# Designing a nanobody against an acidic, greasy patch on a BFN domain

The target is a BFN domain-containing protein, and the chemical problem is a mixed surface. Exposed hydrophobic side chains sit among a crowd of acidic ones, with a few basic groups scattered between them. A binder must bury grease against grease while placing its own charges and hydrogen bonds where the target can answer them. The binder is a nanobody, a single antibody domain that makes most of its contacts through three loops, CDR1 to CDR3. Nothing here was measured at the bench: the structures and the outcomes alike are computed predictions.

Target sequence: MLHKVDILGLALDQDSKTPILVLKTVDTQETIPIWIGLLEATAIASALQEVHFERPMTHDLFKNFIAMMHVDVERIEVCDLKENTFYARIYFASGDNEFSIDARPSDAVAMAVRFSAPVFVDEKVIAALKPDGGARTYEVKDKSEEGKKWAEYLASLSPDDFGKYKV

Starting nanobody sequence: QVQLVESGGGLVQPGGSLRLSCAASRSSRRIVEMGWYRQAPGKERESVASHLSGGRIDYADSVKGRFTISRDNAKNTVYLQMNSLKPEDTAVYYCTTILRGVSDESWGQGTQVTVSS

Backbone model:
Amino acid sequence: MLHKVDILGLALDQDSKTPILVLKTVDTQETIPIWIGLLEATAIASALQEVHFERPMTHDLFKNFIAMMHVDVERIEVCDLKENTFYARIYFASGDNEFSIDARPSDAVAMAVRFSAPVFVDEKVIAALKPDGGARTYEVKDKSEEGKKWAEYLASLSPDDFGKYKV
Amino acid sequence: QVQLVESGGGLVQPGGSLRLSCAASRSSRRIVEMGWYRQAPGKERESVASHLSGGRIDYADSVKGRFTISRDNAKNTVYLQMNSLKPEDTAVYYCTTILRGVSDESWGQGTQVTVSS
């Protein structure tokens, strides 16, 4: 079962310094946090705030290409959570044809905001974030586990810069 | 705004069948989803079935195998075939739609379904 979500905004994980995309189900009012990269957070934030850059960023370039091809973004779905990795799909329409591609949730949401397309989350993603089968308190999360790996990698490359870019 | 007109509700005995239909008025905006919610007295509203663009269909676990949603895109109409009805299916059934570029769902007025002997 898919649930329509609102994009509440972006937050910062104080421990890992990793941006968090915050979604909220419209019907059940459940909060879904998704840890994302800084650059991806910037792409989402710029679209939400309608910030215009002098040169098109990658997501704006992609939007321009899609629009030039007379393609629309119908919706996006956050469809799976496996091993601390969220999976999404972007659904497109071109005339009577419909098709979809795999995407990171951050990129899918960045495109959804640019096209004013609805965002959905699959119930199994919500269940995987909740403790045990839909009830309780459970925390798993190493939601920042991928971010920790990226932060460690970046720190190994440039000591002066690694405090700025935690993923 | 899209207007939604439901029909097909009524009184039926347990084990019986009903077919709900919902016609959406014309809109310049593309329909992303048409679906059904229900609300029983004293209970929260729940999703029953949805039909998304691209042909994805979802059902609540409580109705899987008994209810079938279908959509006629040419008529902007969605149907809910309800078979093997149980007293627990008694509720007001609401048609819903999501239009591309519109943040709020549109809702019909609802149609009463009553399953009792």

Residues are numbered sequentially along each chain. In the starting model, the nanobody's CDR2 supplied L52, packed on the target's L2, R75 and F120, and R56, which formed salt bridges with the target's E77 and D122. R30 in CDR1 paired with the target's E74 and E98. In CDR3, I98 lay against the target's K4, P118 and F120, while R100 paired with its D72. This design was the first reference, and each mutant was compared with the reference of its moment.

## 1. D58F

The substitution D58F, in CDR2, scored far below the reference, which was kept. In the reference, the side chain of D58 hydrogen-bonded to the backbone of the target's L2 and also packed on M1. For F58 the model gave no reliable pose, so there are no new contacts to read. A likely reason for the drop is that phenylalanine has no polar group with which to replace that hydrogen bond.

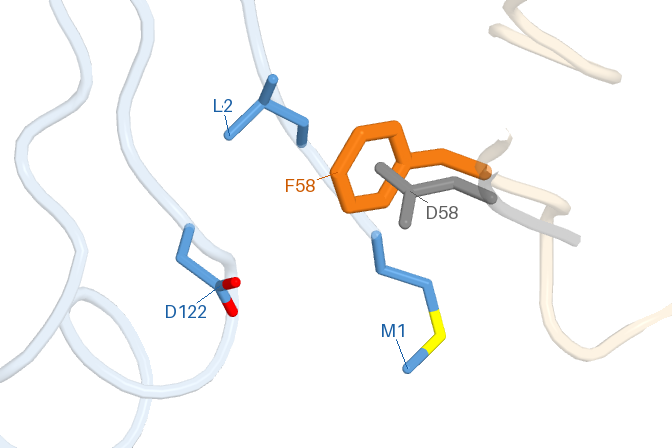
Close-up of D58F, with the old side chain in gray, the new one in orange and the target's M1, L2 and D122 in blue. Dashes in these pictures mark polar contacts in a single prediction; the discussion ignores those that don't recur across predictions.

## 2. L52F

L52F, also in CDR2, scored far above the reference and replaced it. Both side chains packed on the same three target residues, L2, R75 and F120, and the nearby S53 of the nanobody even lost a hydrogen bond to R75. The list of contacts therefore does not show where the gain came from. The larger, aromatic ring probably covers more of this largely hydrophobic pocket than leucine did.

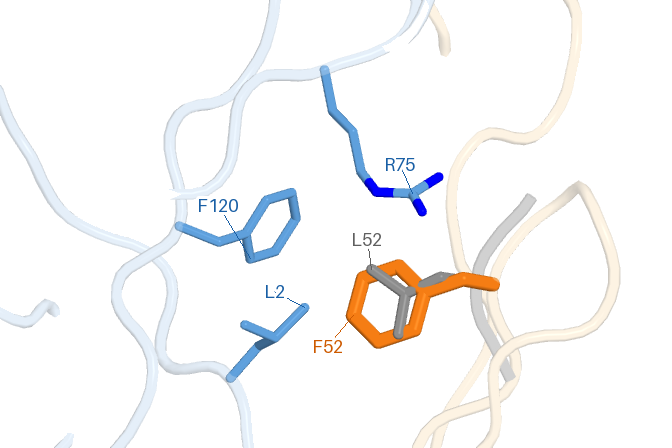
Close-up of L52F with the target's L2, R75 and F120.

## 3. F52P

With F52P, the mutant scored far below the new reference, so F52 stayed. The reference ring packed on the target's L2, R75 and F120; with proline there, the model no longer settled on a trustworthy pose. Proline is smaller and has no aromatic ring, so it probably cannot fill the space that phenylalanine occupied.

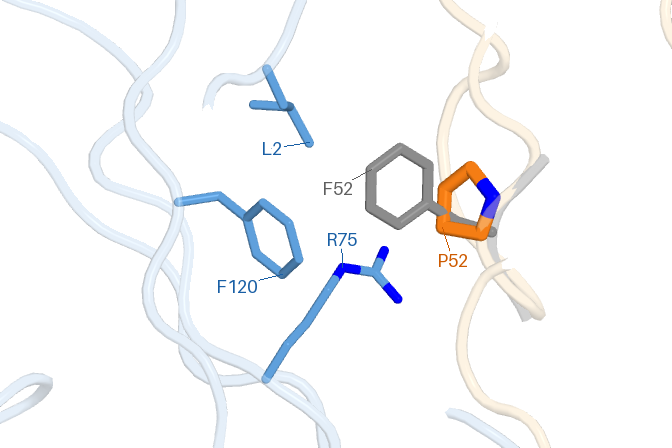
Close-up of F52P, laid onto the earlier design's pose, with the target's L2, R75 and F120.

## 4. I98T

I98T, in CDR3, scored level with the reference, and the reference was retained. I98 had packed on the target's K4, P118 and F120. T98 kept the first two and let go of F120. Threonine is smaller and more polar than isoleucine but carries no charge, which may be why the predicted cost was negligible.

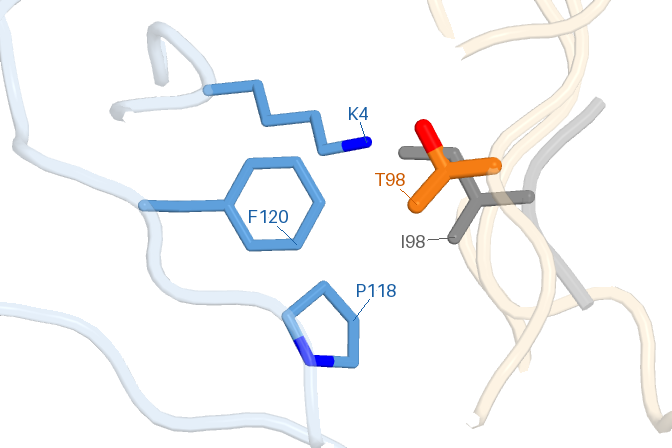
Close-up of I98T with the target's K4, P118 and F120.

## 5. D58W

Position 58 was tested again with D58W, which scored far below the reference and was not carried forward. As before, the residue being replaced packed on the target's M1 and hydrogen-bonded through its side chain to the backbone of L2. Tryptophan left the model without a dependable pose. Its ring does carry one polar group, but it is much bulkier than aspartate, and that size is probably too much for this spot.

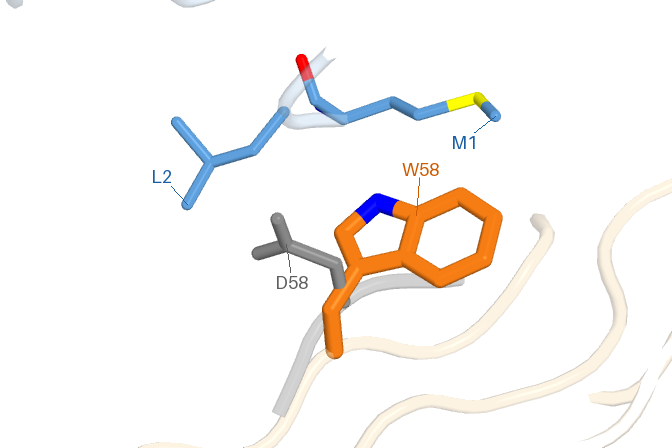
Close-up of D58W with the target's M1 and L2.

## 6. V102N

V102N, in CDR3, scored above the reference and became the new one. V102 had made only marginal contact with the target's S116, whereas N102 formed a backbone-to-backbone hydrogen bond with it. Its neighbor S103 gained a bond of the same kind to S116 and packed on A117. There were changes farther off too: R30 exchanged its salt bridge with the target's E74 for one with D96, V32 lost its packing on R75, and R56 lost its salt bridge with D122. The new hydrogen bonds at S116 may account for the gain, but they involve the backbone, not the asparagine side chain itself.

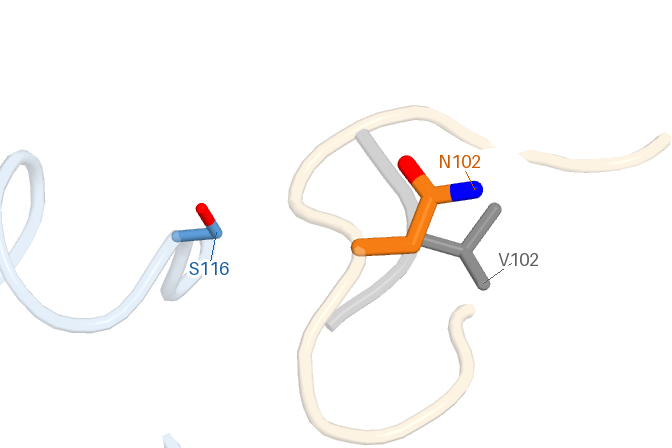
Close-up of V102N with the target's S116.

## 7. I98V

I98V made no real difference to the score, and the reference stayed in place. In this reference I98 packed on the target's K4 and P118; V98 kept only P118. Elsewhere, V32 again packed on R75 and R56 recovered its salt bridge with D122, while S103 lost A117. Valine is slightly smaller than isoleucine but just as hydrophobic, so a near-neutral result is unsurprising.

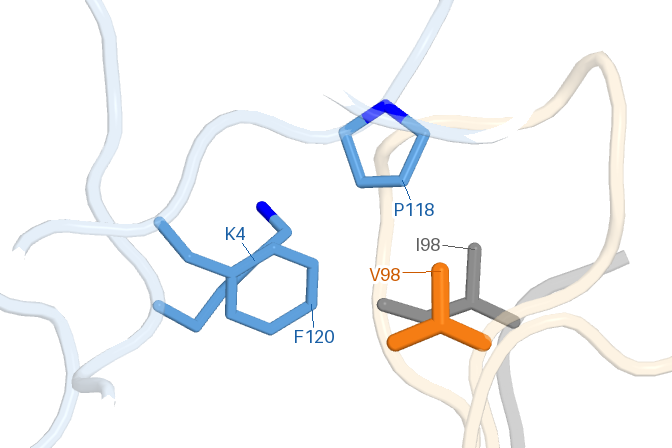
Close-up of I98V with the target's K4, P118 and F120.

## 8. I98E

I98E scored below the reference and was dropped. On paper it had something to offer: E98 still packed on the target's K4 and P118 and added a salt bridge to K4. Y37 also gained a hydrogen bond to D27, and the nanobody's D61 no longer sat near the like-charged E123. Against that, R100 lost its packing on D72, and R30 moved from D96 back to E74. A plausible reading is that burying a charge beside P118 costs more than the salt bridge repays.

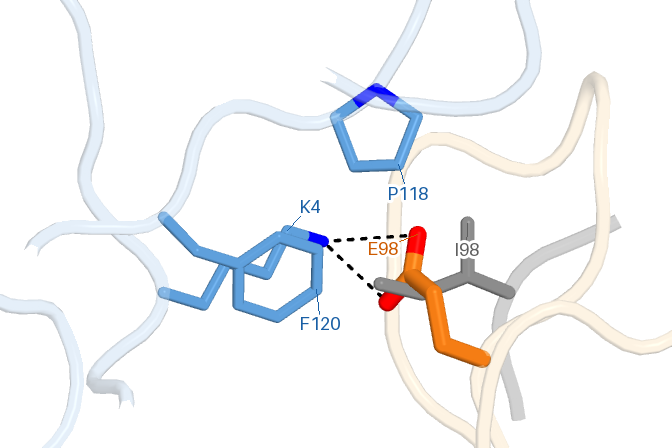
Close-up of I98E with the target's K4, P118 and F120.

## 9. S53G

The CDR2 substitution S53G scored below the reference, which was kept. The side chain of S53 had hydrogen-bonded to the target's E74. G53 came only marginally near E74 and E98, and R56 regained its salt bridge with D122 without rescuing the score. Glycine has no side chain to offer an acidic neighbor, and that missing hydrogen bond is the likeliest cause.

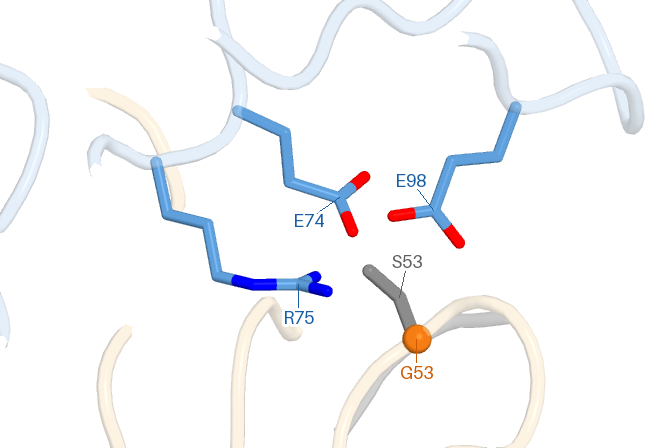
Close-up of S53G with the target's E74, R75 and E98.

## 10. R100P

Changing the CDR3 arginine, R100P, scored below the reference and was not adopted. R100 had packed on the target's D72 and formed salt bridges with both D72 and E74; P100 made no lasting contact with the target. R30 switched its salt bridge from D96 to E74 and packed on A93, and V32 packed on R75, but this did not make up the difference. Proline is uncharged, so the loss of pairing with two acidic residues probably explains the result.

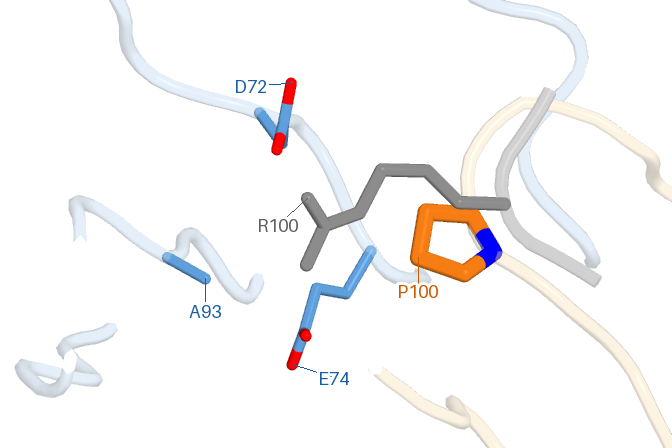
Close-up of R100P with the target's D72, E74 and A93.

## 11. D58E

D58E, the mildest change tried at this position, still scored below the reference, and D58 remained. E58 packed on the target's M1 and L2 but lost the hydrogen bond to the backbone of L2. The nanobody's R56 also came close to the target's R75, placing two positive charges near each other. Glutamate has the same charge as aspartate but is longer, so size, not charge, seems to be what this position would not accept.

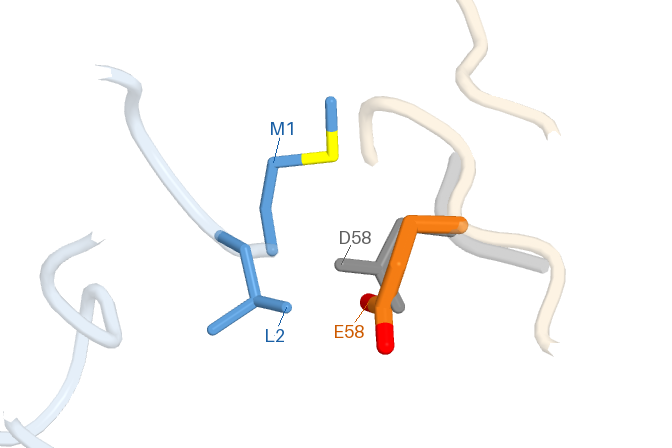
Close-up of D58E with the target's M1 and L2.

## 12. S53L

S53L scored far below the reference, which stood. Here the serine's hydrogen bond to the target's E74 gave way to simple packing of L53 on that same residue. Leucine is bulky and nonpolar, and an acidic side chain is probably a poor partner for it.

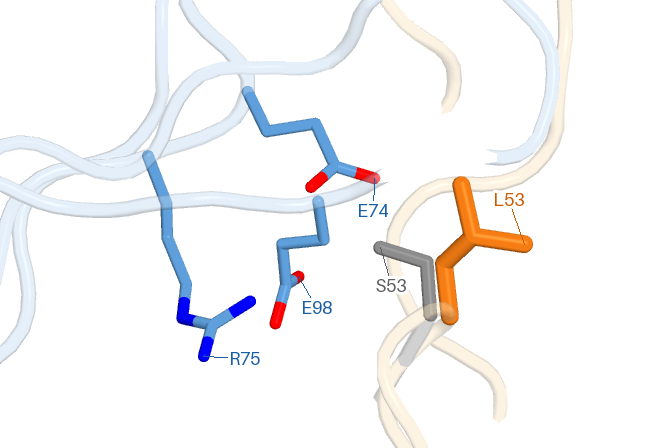
Close-up of S53L with the target's E74, R75 and E98.

## 13. I98D

I98D scored far below the reference and was discarded. The packing of I98 on the target's K4 and P118 disappeared, leaving D98 with a hydrogen bond from its backbone to K4. The whole pose shifted: V32 gained packing on R75 and P118, while R30 lost its salt bridge with D96 and R100 its packing on D72. D61 also moved away from E123. Aspartate is smaller than isoleucine and charged, which probably suits this contact badly, though the shift makes any single cause uncertain.

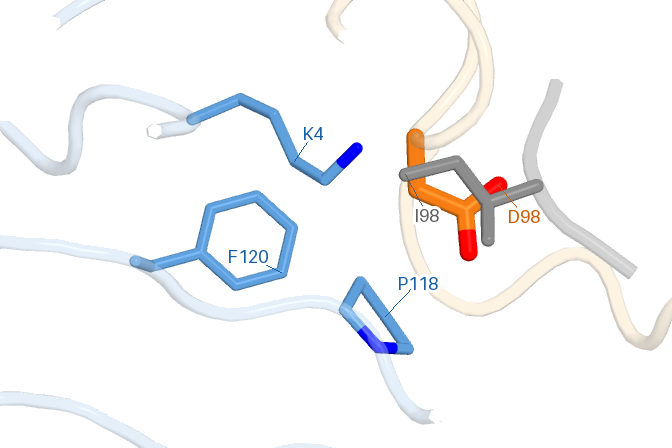
Close-up of I98D with the target's K4, P118 and F120.

## 14. R56P

R56P, in CDR2, scored far below the reference, so the arginine was kept. R56 had packed on the target's L2 and formed a salt bridge with E77. The model offered no pose for P56 that could be trusted. Proline cannot carry the positive charge that answered E77, which is a reasonable explanation for the fall.

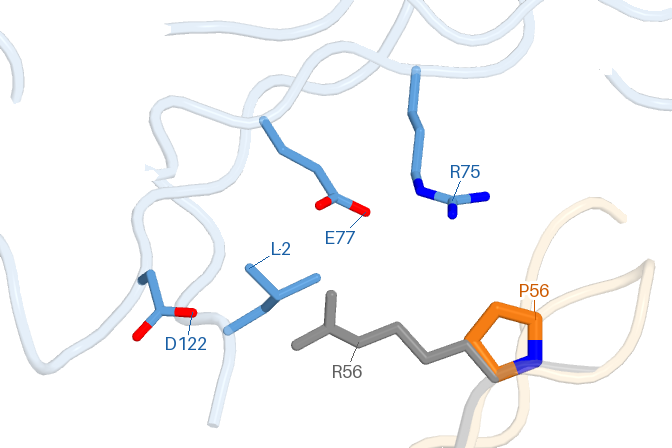
Close-up of R56P, laid onto the earlier design's pose, with the target's L2, R75, E77 and D122.

## 15. S103P

S103P, in CDR3, scored above the reference and took its place. S103 had hydrogen-bonded through its backbone to the target's K4 and to the backbone of S116, and had packed on A117. P103 kept the bond to K4 and packed on S116, but gave up the other two contacts. Meanwhile R56 regained its salt bridge with D122, and I98 its packing on F120. Those distant gains may have helped, but the local contacts alone do not explain the improvement.

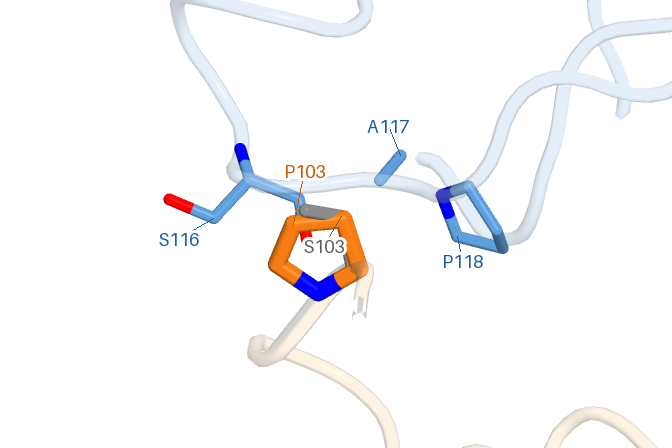
Close-up of S103P with the target's S116, A117 and P118.

## 16. P103L

P103L scored below the reference, and P103 was retained. By contacts alone, the mutant looked respectable: L103 kept the backbone hydrogen bond to the target's K4 and packed on A117 and P118 as well as S116. V32 packed on R75, and the nanobody's D104 no longer sat near the like-charged D6. Nothing in these contacts accounts for the lower score.

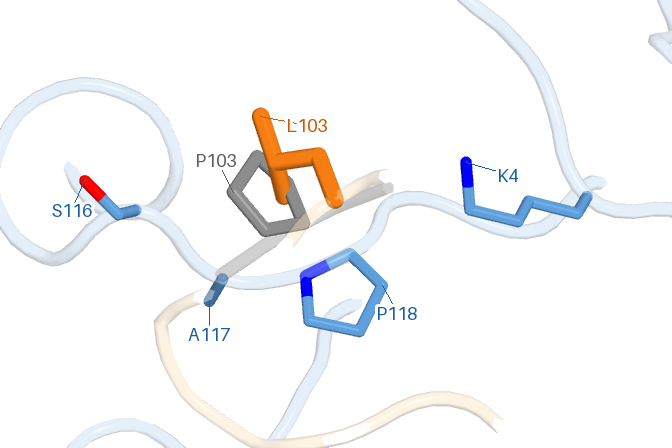
Close-up of P103L with the target's K4, S116, A117 and P118.

## 17. D104P

D104P, at the next position in CDR3, scored below the reference, which remained unchanged. D104 had lain near the target's D6, an unfavorable pairing of two negative charges. P104 removed that clash and packed on K4, and V32 gained packing on R75, P118 and F120. However, the neighboring P103 lost both its backbone hydrogen bond to K4 and its packing on S116. Losing those contacts may have outweighed the relief of charge.

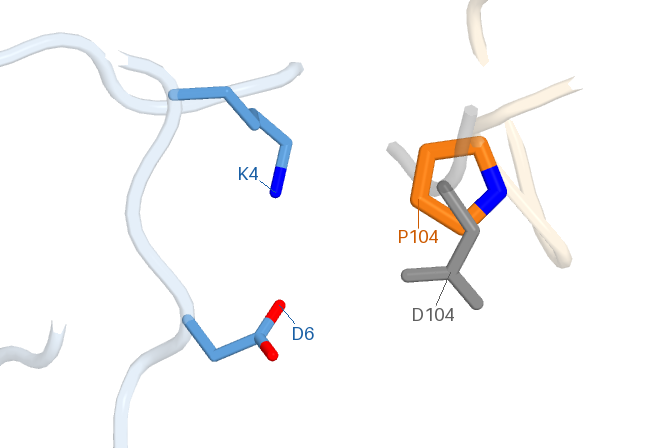
Close-up of D104P with the target's K4 and D6.

## The final design

The best design overall was the mutant from S103P, which carries L52F + V102N + S103P relative to the start. It scored far above the starting nanobody, and its predicted interface is a confident one.

Final nanobody sequence: QVQLVESGGGLVQPGGSLRLSCAASRSSRRIVEMGWYRQAPGKERESVASHFSGGRIDYADSVKGRFTISRDNAKNTVYLQMNSLKPEDTAVYYCTTILRGNPDESWGQGTQVTVSS

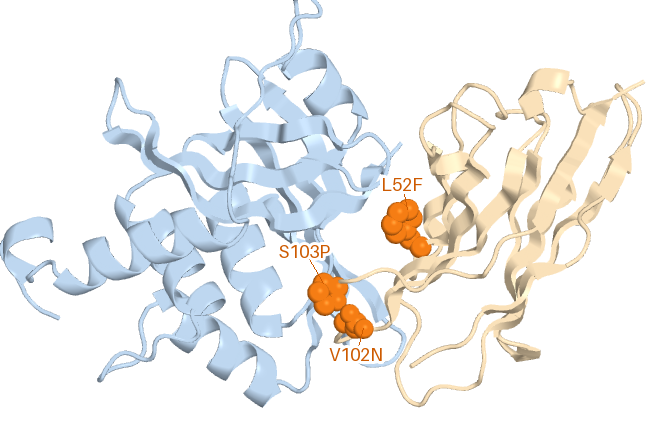
The whole final complex, with the target in pale blue, the binder in pale orange and the side chains that differ from the start as orange spheres.

## What this target wants from a binder

The predictions favor a large aromatic side chain at position 52, set against the target's L2, R75 and F120. Phenylalanine scored far above leucine, and proline far below phenylalanine. At the other end of CDR2, they favor aspartate at 58, where a short acidic side chain reaches the backbone of L2. Phenylalanine, tryptophan and even glutamate all scored lower, so neither bulk nor extra length is advisable there.

Position 53 calls for a small polar residue facing E74: serine outscored both glycine, which lacks the side chain, and leucine, which has the wrong kind. Arginines at 56 and 100 answer the target's acidic residues, E77 and D122 for the first, D72 and E74 for the second. Only proline was tried at either, so the need for a positive charge is a sensible inference, not an isolated result.

Position 98 is more forgiving, provided it stays uncharged. Isoleucine, valine and threonine were about equal beside K4 and P118, while glutamate scored lower and aspartate far lower. A nearby lysine is therefore not reason enough to place an acid there.

At the tip of CDR3, the predictions favor asparagine over valine at 102, proline over serine or leucine at 103, and aspartate over proline at 104. The reasons are less clear here, because contacts changed in several places at once and more packing did not always mean a better score. The safest course is to preserve the backbone hydrogen bonds to K4 and S116, and to be wary of swaps that look good only by their own contacts.